Researcher: The target is a protein from Spirochaetota that contains a dinitrogenase iron-molybdenum cofactor biosynthesis domain, and our sequence may cover only that domain. The design is an 89-residue minibinder.

Target: MKVCLPLIDNNELDSRLSNDLLSALFLMFFDTITGNYTIYPKDTLIDKYNSDSIIKSLLNEGLNAIVTPTIKPMALKILHEHKISVLRTHSNSLKENIYMLEHMILTEYTTSEIYENPSCTSNCNKCSSQSCK

Starting binder: SPPPPPLSEEEMEAFLRRLQRRSGLPVSSLFLLVVLLLLRRHRRRRGGPITPEVVVRVFRRSVRRHRRFLRRYFGPSRRRRRRRHHHHQ

The two are predicted to dock like this:
């Protein structure tokens, strides 16, 4: 499985996770099968595809997933439309998240987890259990 | 052979902690968390209770993956992270 993780520096497995793709200065591309990885400056990816966004650049990398602490709803939608899973980090440690990623146990983002369950307010302010589920 | 009886959530966790202690691994709480999450996922997918045989199988697989992770990323290499044993200074 080919995975991308956002970083704020380039220090191999001691690198620090960025909060999201937008705040990232570097990107790690990790292969869960081989355990191999590469780290690139984010701007290198933007320049490679002559794109106006890192999300569009990543669509061309053959990724199966992205592991990130946060993601904006529009980015999540675009990635899901292109069959790229978005996984939630467990902690702020790159090594711990890679450990869990290799066990395939990281939690996947869903659209309902990003939206504060807007359908829960359809019947009342107290979130009815009828159609909210 | 007849299947062994299923474990409750509490029995599963207690059994897992015994296996961890007997393994001699200097194992972080992350390893236990991962094994517990894998067992809970197994229960969701199979729809049945967890037996001691399933716990042992998941545990042994996780130990192999844990040891592989250490070899890949903390094995005999010239580079080593500083620890409280004042390596860096």
């Amino acid at each position: 499985m080919k995975v991308c993780l956002p970083l704020i520096d380039n220090n191999e497995l001691d690198s620090r996770l960025s909060n999201d793709l937008l705040s990232a200065l570097f990107l790690m591309f990790f292969d869960t099968i081989t355990g191999n990885y590469t780290i690139y400056p984010k701007d290198t990816l933007i320049d490679k595809y002559n794109s106006d966004s890192i999300i569009k650049s990543l669509l061309n990398e053959g990724l199966n997933a992205i592991v990130t602490p946060t993601i904006k709803p529009m980015a999540l939608k675009i990635l899901h439309e292109h069959k790229i899973s978005v996984l939630r980090t467990h902690s702020n440690s790159l090594k711990e998240n890679i450990y869990m990623l290799e066990h395939m146990i990281l939690t996947e983002y869903t659209t309902s987890e990003i939206y504060e369950n807007p359908s829960c307010t359809s019947n009342c302010n107290k979130c009815s259990s009828q159609s909210c589920k | 052979s007849p299947p062994p009886p299923p474990l409750s959530e509490e029995e599963m966790e207690a059994f897992l902690r015994r296996l961890q202690r007997r393994s001699g691994l200097p194992v972080s709480s992350l390893f236990l968390l991962v094994v517990l999450l894998l067992l809970r996922r197994h229960r969701r997918r199979r729809g049945g209770p967890i037996t001691p045989e399933v716990v042992v199988r998941v545990f042994r697989r996780s130990v192999r993956r844990h040891r592989r992770f250490l070899r890949r990323y903390f094995g005999p290499s010239r580079r080593r992270r500083r620890r409280r044993h004042h390596h860096h200074q």

Where does it sit?

Modeller: Its second and third helices lie against a helical stretch of the target from Lys95 to His103, and reach the target's Met104, Ile105, Leu13, Phe30 and Ile33 to Gly35. All the structures and binding effects here come from computer prediction, not from experiment.

Researcher: What happens if the binder takes F31Y and R65F?

Modeller: Affinity is expected to fall sharply. Binder Phe31, on helix 2, only grazes target Tyr99, while Arg65, on helix 3, rests on target His103. Adding a hydroxyl to one and making the other a rigid ring leaves no reliable pose, and either could be responsible.

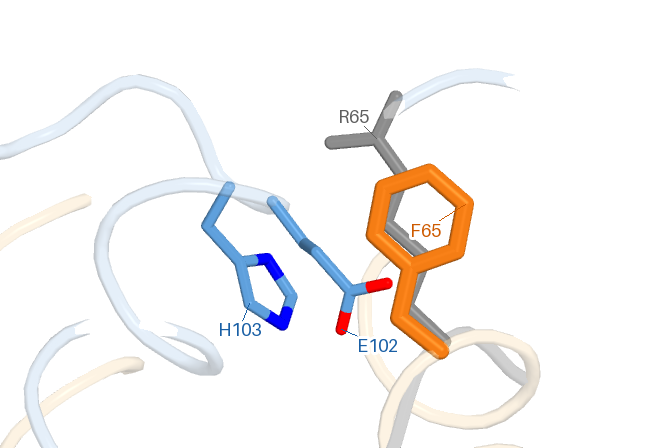
R65F near target Glu102 and His103, with the old side chain gray, the new one orange and target residues blue. The close-ups each come from a single predicted structure, whose polar contacts are dashed; the description keeps to bonds found in a majority of the models.

Researcher: What about R72E alone?

Modeller: It is expected to reduce affinity greatly. Binder Arg72, on helix 3, forms a salt bridge with target Glu102, hydrogen bonds to the target backbone at Ile33 and Thr34, and lies against Gly35. The mutant cannot be placed with confidence, probably because glutamate repels Glu102 and cannot donate those bonds.

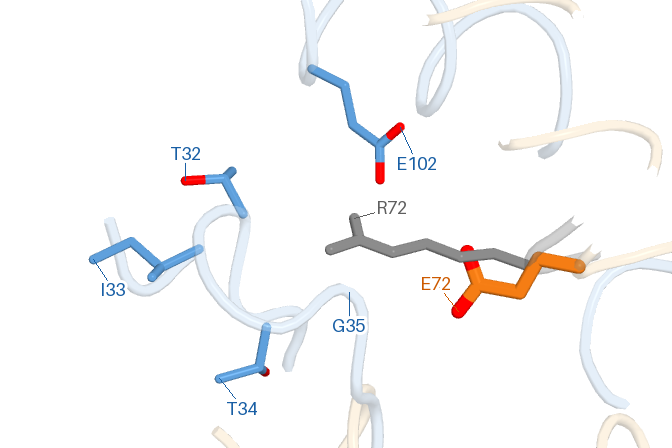
R72E laid onto the earlier design's pose, near target Ile33, Thr34, Gly35 and Glu102.

Researcher: And L37F, R41V and Y73K together?

Modeller: A large loss of affinity is expected, with no dependable pose. On helix 2, binder Leu37 and Arg41 both contact target Ile105, and Arg41 bonds to the target's Met104 backbone, which a valine side chain cannot do. Binder Tyr73, on helix 3, covers target Leu13 and Phe30 and hydrogen bonds to Glu102 and the Gly35 backbone. Lysine lacks its ring, but the blame cannot be divided.

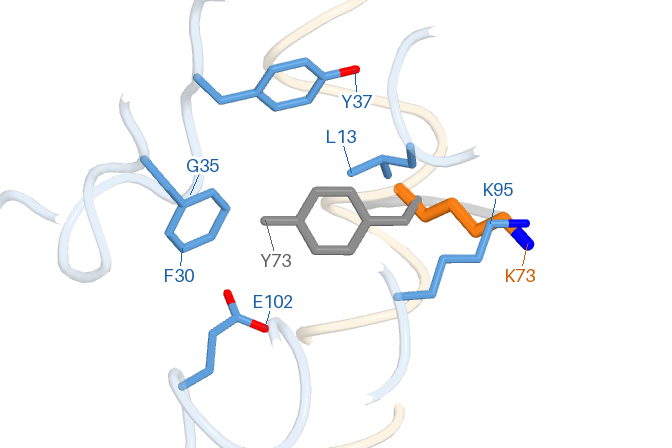
Y73K beside target Leu13, Phe30, Gly35 and Glu102.

Researcher: How does L30S fare?

Modeller: This single mutation is expected to reduce affinity severely. Binder Leu30, on helix 2, nestles against target Glu96, Tyr99 and Met100. Small, polar serine presumably leaves that largely nonpolar patch uncovered, and the binder's position becomes uncertain.

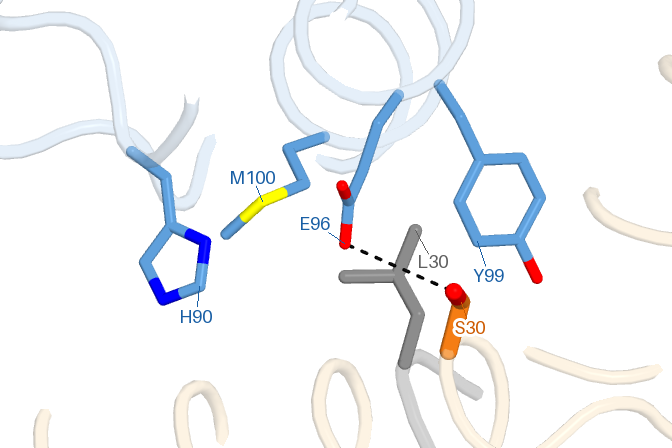
L30S facing target Glu96, Tyr99 and Met100.

Researcher: What do R65A, F69L and R72H do?

Modeller: Expected affinity drops steeply, and no convincing pose emerges. All three lie on helix 3. Alanine offers target His103 little surface, leucine replaces a ring that lies against target Ile98 and Tyr99, and histidine is shorter than arginine and mostly uncharged. Losing the salt bridge to target Glu102 may matter, though it isn't isolated here.

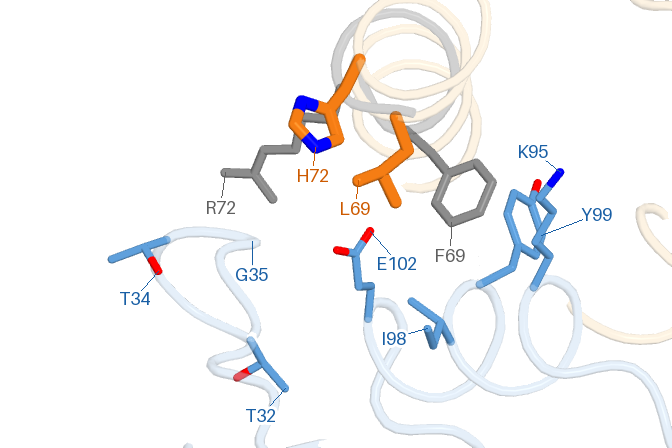
F69L and R72H laid onto the earlier design's pose, near target Gly35, Ile98, Tyr99 and Glu102.

Researcher: Suppose we combine F31M, H66Y and R81K.

Modeller: That is expected to reduce affinity a great deal. Binder His66, on helix 3, both leans on target Tyr99 and hydrogen bonds to it, whereas Phe31 is marginal and Arg81, in a loop, has no lasting contact. The larger tyrosine might spoil that pairing, but without a trustworthy pose this is only a guess.

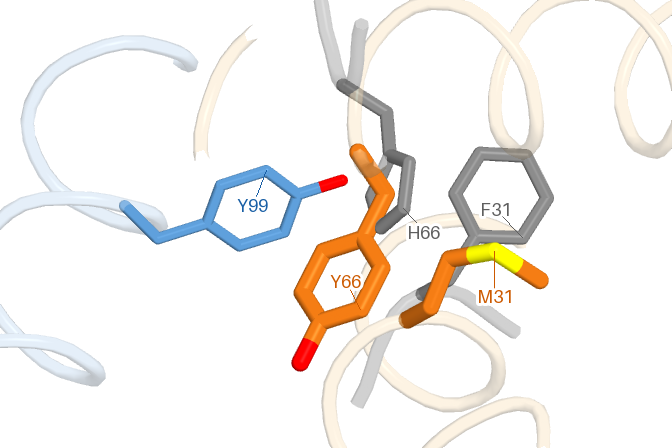
H66Y and F31M around target Tyr99.

Researcher: What about R65I with F74Y?

Modeller: The pair is expected to enhance affinity, and becomes the best design so far. Binder Ile65 keeps arginine's contact with target His103 and also meets Glu102. Binder Tyr74, on helix 3, rests on target Lys95 just as phenylalanine does. A compact, branched side chain may fit position 65 more snugly, although the new hydroxyl at 74 could contribute too.

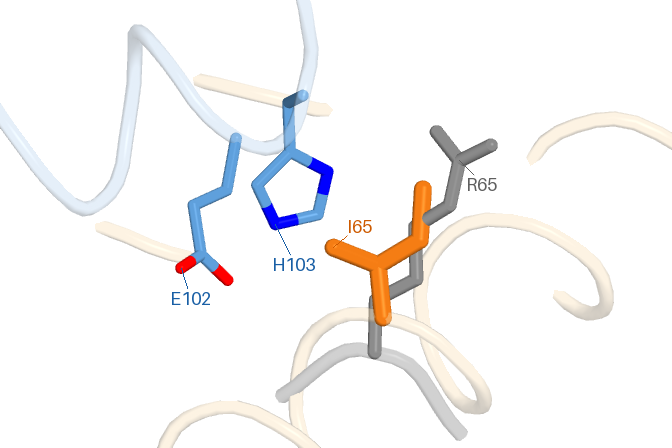
R65I next to target Glu102 and His103.

Researcher: On that design, what follows from L33E, L37K and L38M?

Modeller: Affinity is expected to be much lower. On helix 2, binder Glu33 still just brushes target His90, Lys37 stays on target Ile105, and Met38 moves from Ile105 to His103. Binder Arg68 even gains a hydrogen bond to the target's Thr32 backbone. The contacts don't explain so large a loss, though charges replacing two leucines may weaken the hydrophobic face.

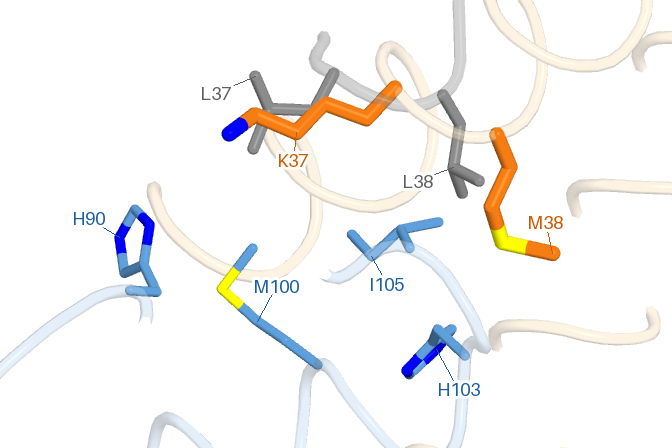
L37K and L38M near target His103 and Ile105.

Researcher: And F31L, F69Y and R78A?

Modeller: Expected affinity is about unchanged, so we don't keep them. Binder Leu31 remains at the fringe of target Tyr99, and position 78, in a loop, stays clear of the target. Binder Tyr69 retains Tyr99 but exchanges target Ile98 for Lys95, while binder Leu30 loses target Met100. Either ring seems acceptable at 69.

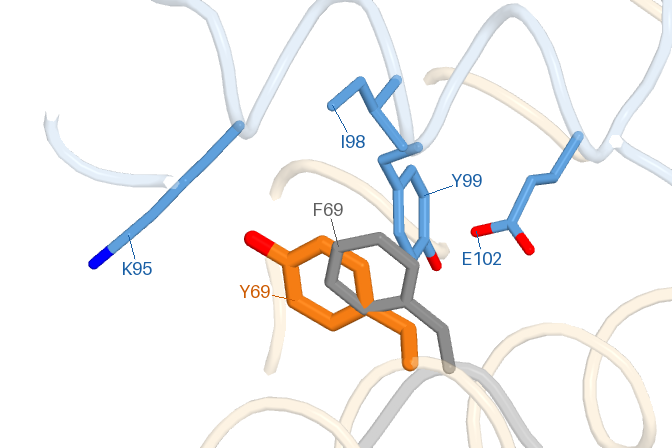
F69Y among target Lys95, Ile98 and Tyr99.

Researcher: How about R41M, S62G and R72Y?

Modeller: They are expected to reduce affinity drastically, leaving the pose unresolved. Binder Met41 cannot replace arginine's bond to the target's Met104 backbone, and Tyr72 cannot form the salt bridge with target Glu102. Glycine at 62, a position at the edge of target His103, may also loosen helix 3.

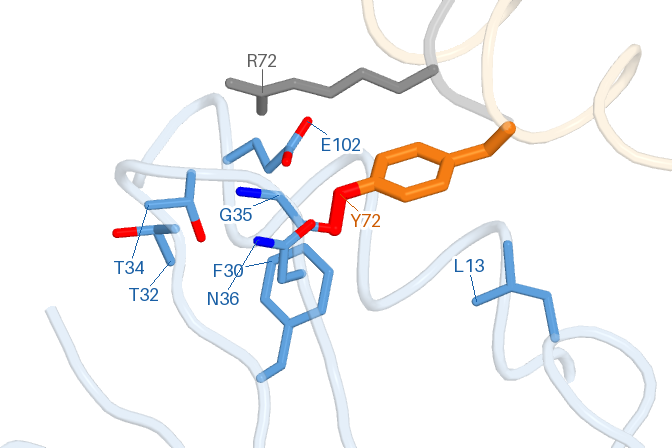
R72Y near target Thr34, Gly35 and Glu102.

Researcher: What does F31Y do alongside R68Y?

Modeller: Here a steep decline in affinity is expected, with no credible pose. Binder Phe31 only skims target Tyr99, and Arg68, on helix 3, only skims target Glu102, so the contacts offer little explanation. Both mutants carrying Tyr31 fare badly, but neither has it alone.

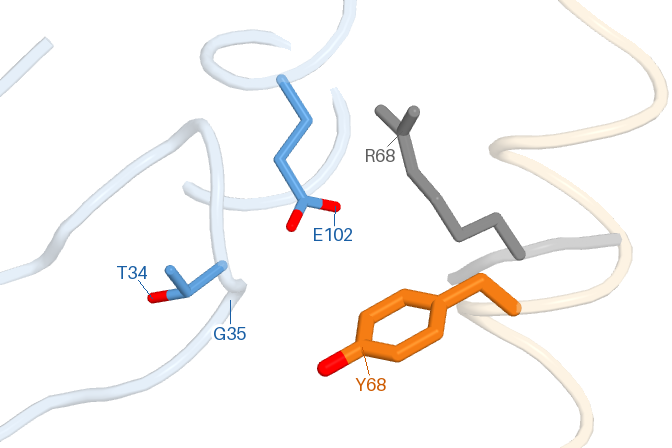
R68Y beside target Thr34, Gly35 and Glu102.

Researcher: Next, L30W, I65Y and R72Y?

Modeller: The combination is expected to reduce affinity heavily. Large rings replace binder Leu30 against target Glu96, Tyr99 and Met100, Ile65 against target Glu102 and His103, and Arg72 in the salt bridge. No settled pose results. Crowding is plausible, but the lost arginine might be enough.

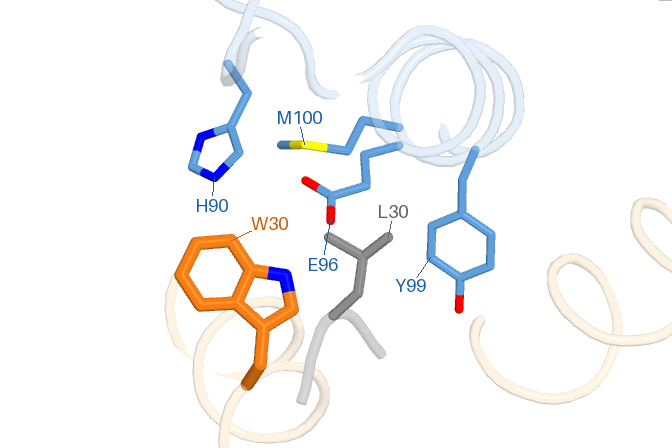
L30W laid onto the earlier design's pose, near target Glu96, Tyr99 and Met100.

Researcher: What about S62A by itself?

Modeller: S62A is expected to enhance affinity, giving a new best design so far. Binder residue 62 makes only glancing contact with target His103 before and after, so no new contact accounts for the gain. Alanine favors helices more than serine does, and may steady helix 3.

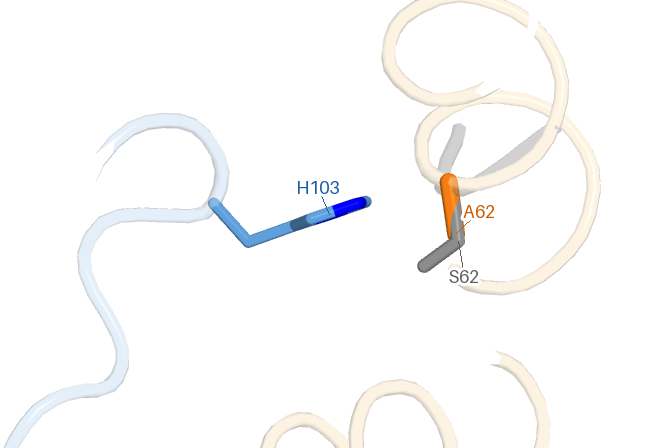
S62A beside target His103.

Researcher: And if we add R82F?

Modeller: That is expected to reduce affinity, so Arg82 stays. Neither side chain at this binder loop position holds a contact with the target, yet binder Tyr73 loses its hydrogen bond to target Glu102. The effect appears indirect, and its route is unclear.

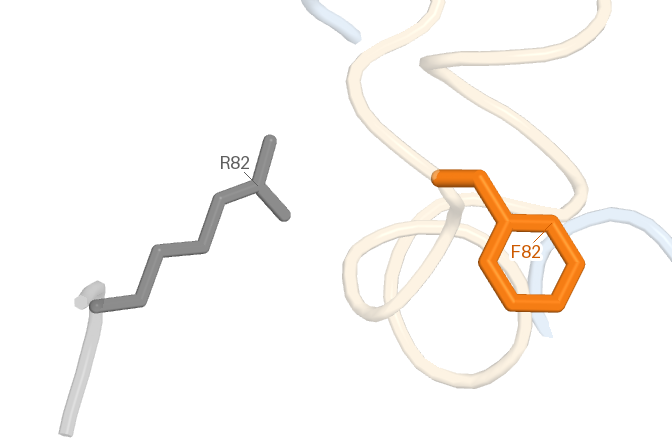
R82F with the old binder laid onto the new pose, and no target residue close enough to draw.

Researcher: What comes of L37R, L38K and R60A?

Modeller: Much weaker affinity is expected, and the pose is in doubt. Binder Leu37 and Leu38 both lie against target Ile105, while Arg60, on helix 3, has no persistent contact. Placing two positive charges by a hydrophobic side chain could be costly.

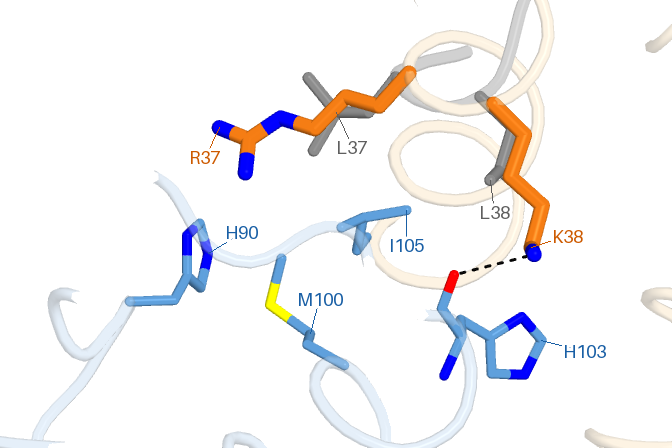
L37R and L38K near target His103 and Ile105.

Researcher: And just L38K and R60A?

Modeller: These are expected to leave affinity essentially the same, and aren't carried forward. Binder Lys38 keeps contact with target Ile105, lies along His103 and hydrogen bonds to its backbone, while Ala60 stays out of the interface. The previous mutant differs only by L37R, which pins that loss on Arg37, at least in this background. Position 38 seems to accept a charge more readily.

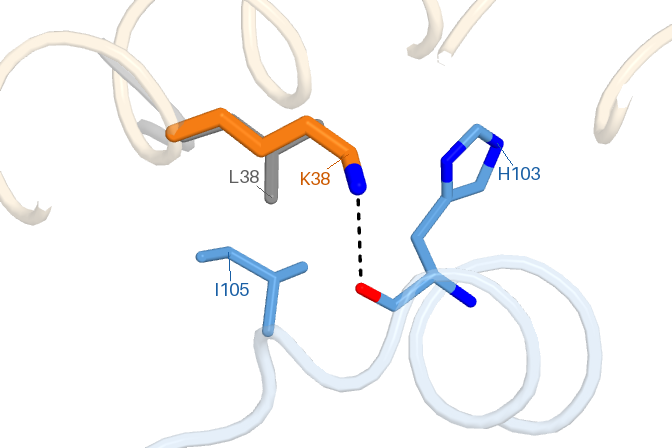
L38K alongside target His103 and Ile105.

Researcher: What about R41H, A62Q and I65G?

Modeller: Expected affinity falls a long way, with no clear pose. Binder His41 may be too short to reach the target's Met104 backbone, Gln62 adds bulk near target His103, and Gly65 removes the side chain that meets target Glu102 and His103. Any of these could contribute.

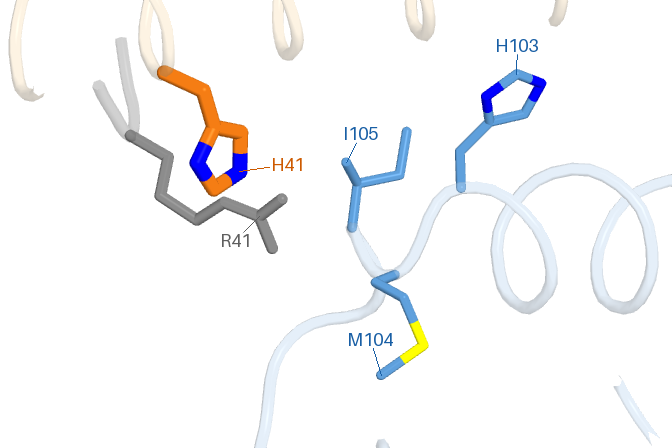
R41H near target His103, Met104 and Ile105.

Researcher: And S29P, L38K and V58I?

Modeller: Together they are expected to enhance affinity, and all are kept. Binder Lys38 again adds contact with target His103 and a bond to its backbone, while retaining Ile105. Neither binder position 29, on helix 2, nor 58, on helix 3, steadily touches the target before or after. Since L38K with R60A is neutral, Pro29 or Ile58 may help by shaping the binder, but no mutation can take the credit alone.

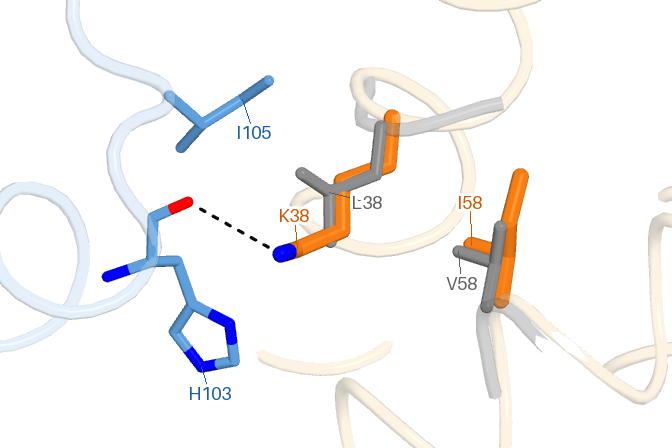
L38K and V58I, with target His103 and Ile105.

Researcher: Which design is best overall?

Modeller: That last mutant, which carries S29P, L38K, V58I, S62A, R65I and F74Y. Its interface is predicted with confidence, and its expected affinity is far above the starting design's.

Final binder: SPPPPPLSEEEMEAFLRRLQRRSGLPVSPLFLLVVLLKLRRHRRRRGGPITPEVVVRIFRRAVRIHRRFLRRYYGPSRRRRRRRHHHHQ

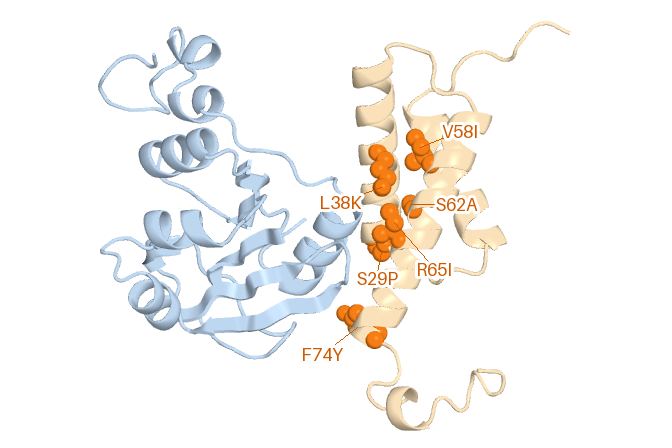
The whole final complex, with the target pale blue, the binder pale orange and side chains that differ from the start as orange spheres.

Researcher: So what does this target want from a binder?

Modeller: The predictions favor hydrophobic cover of its helix and the adjoining loop. That means binder Leu30 against target Tyr99 and Met100, Val34 and Leu37 against target Ile105, a ring at 69 against target Tyr99, and isoleucine at 65 against target Glu102 and His103.

They also favor long or ring-bearing polar side chains around that surface. Binder Arg72 pairs with target Glu102 and the Ile33 and Thr34 backbone, Tyr73 covers target Leu13 and Phe30 while bonding to Gly35 and Glu102, His66 bonds to target Tyr99, and Arg41 reaches the target's Met104 backbone. Alanine is preferred at binder position 62, and lysine is accepted at 38.

The clearest things to avoid in the binder are serine at 30, glutamate at 72, arginine at 37 and, less severely, phenylalanine at 82. Replacing Arg41, His66 or Tyr73 also looks risky in the predictions, though those changes only appear alongside other mutations.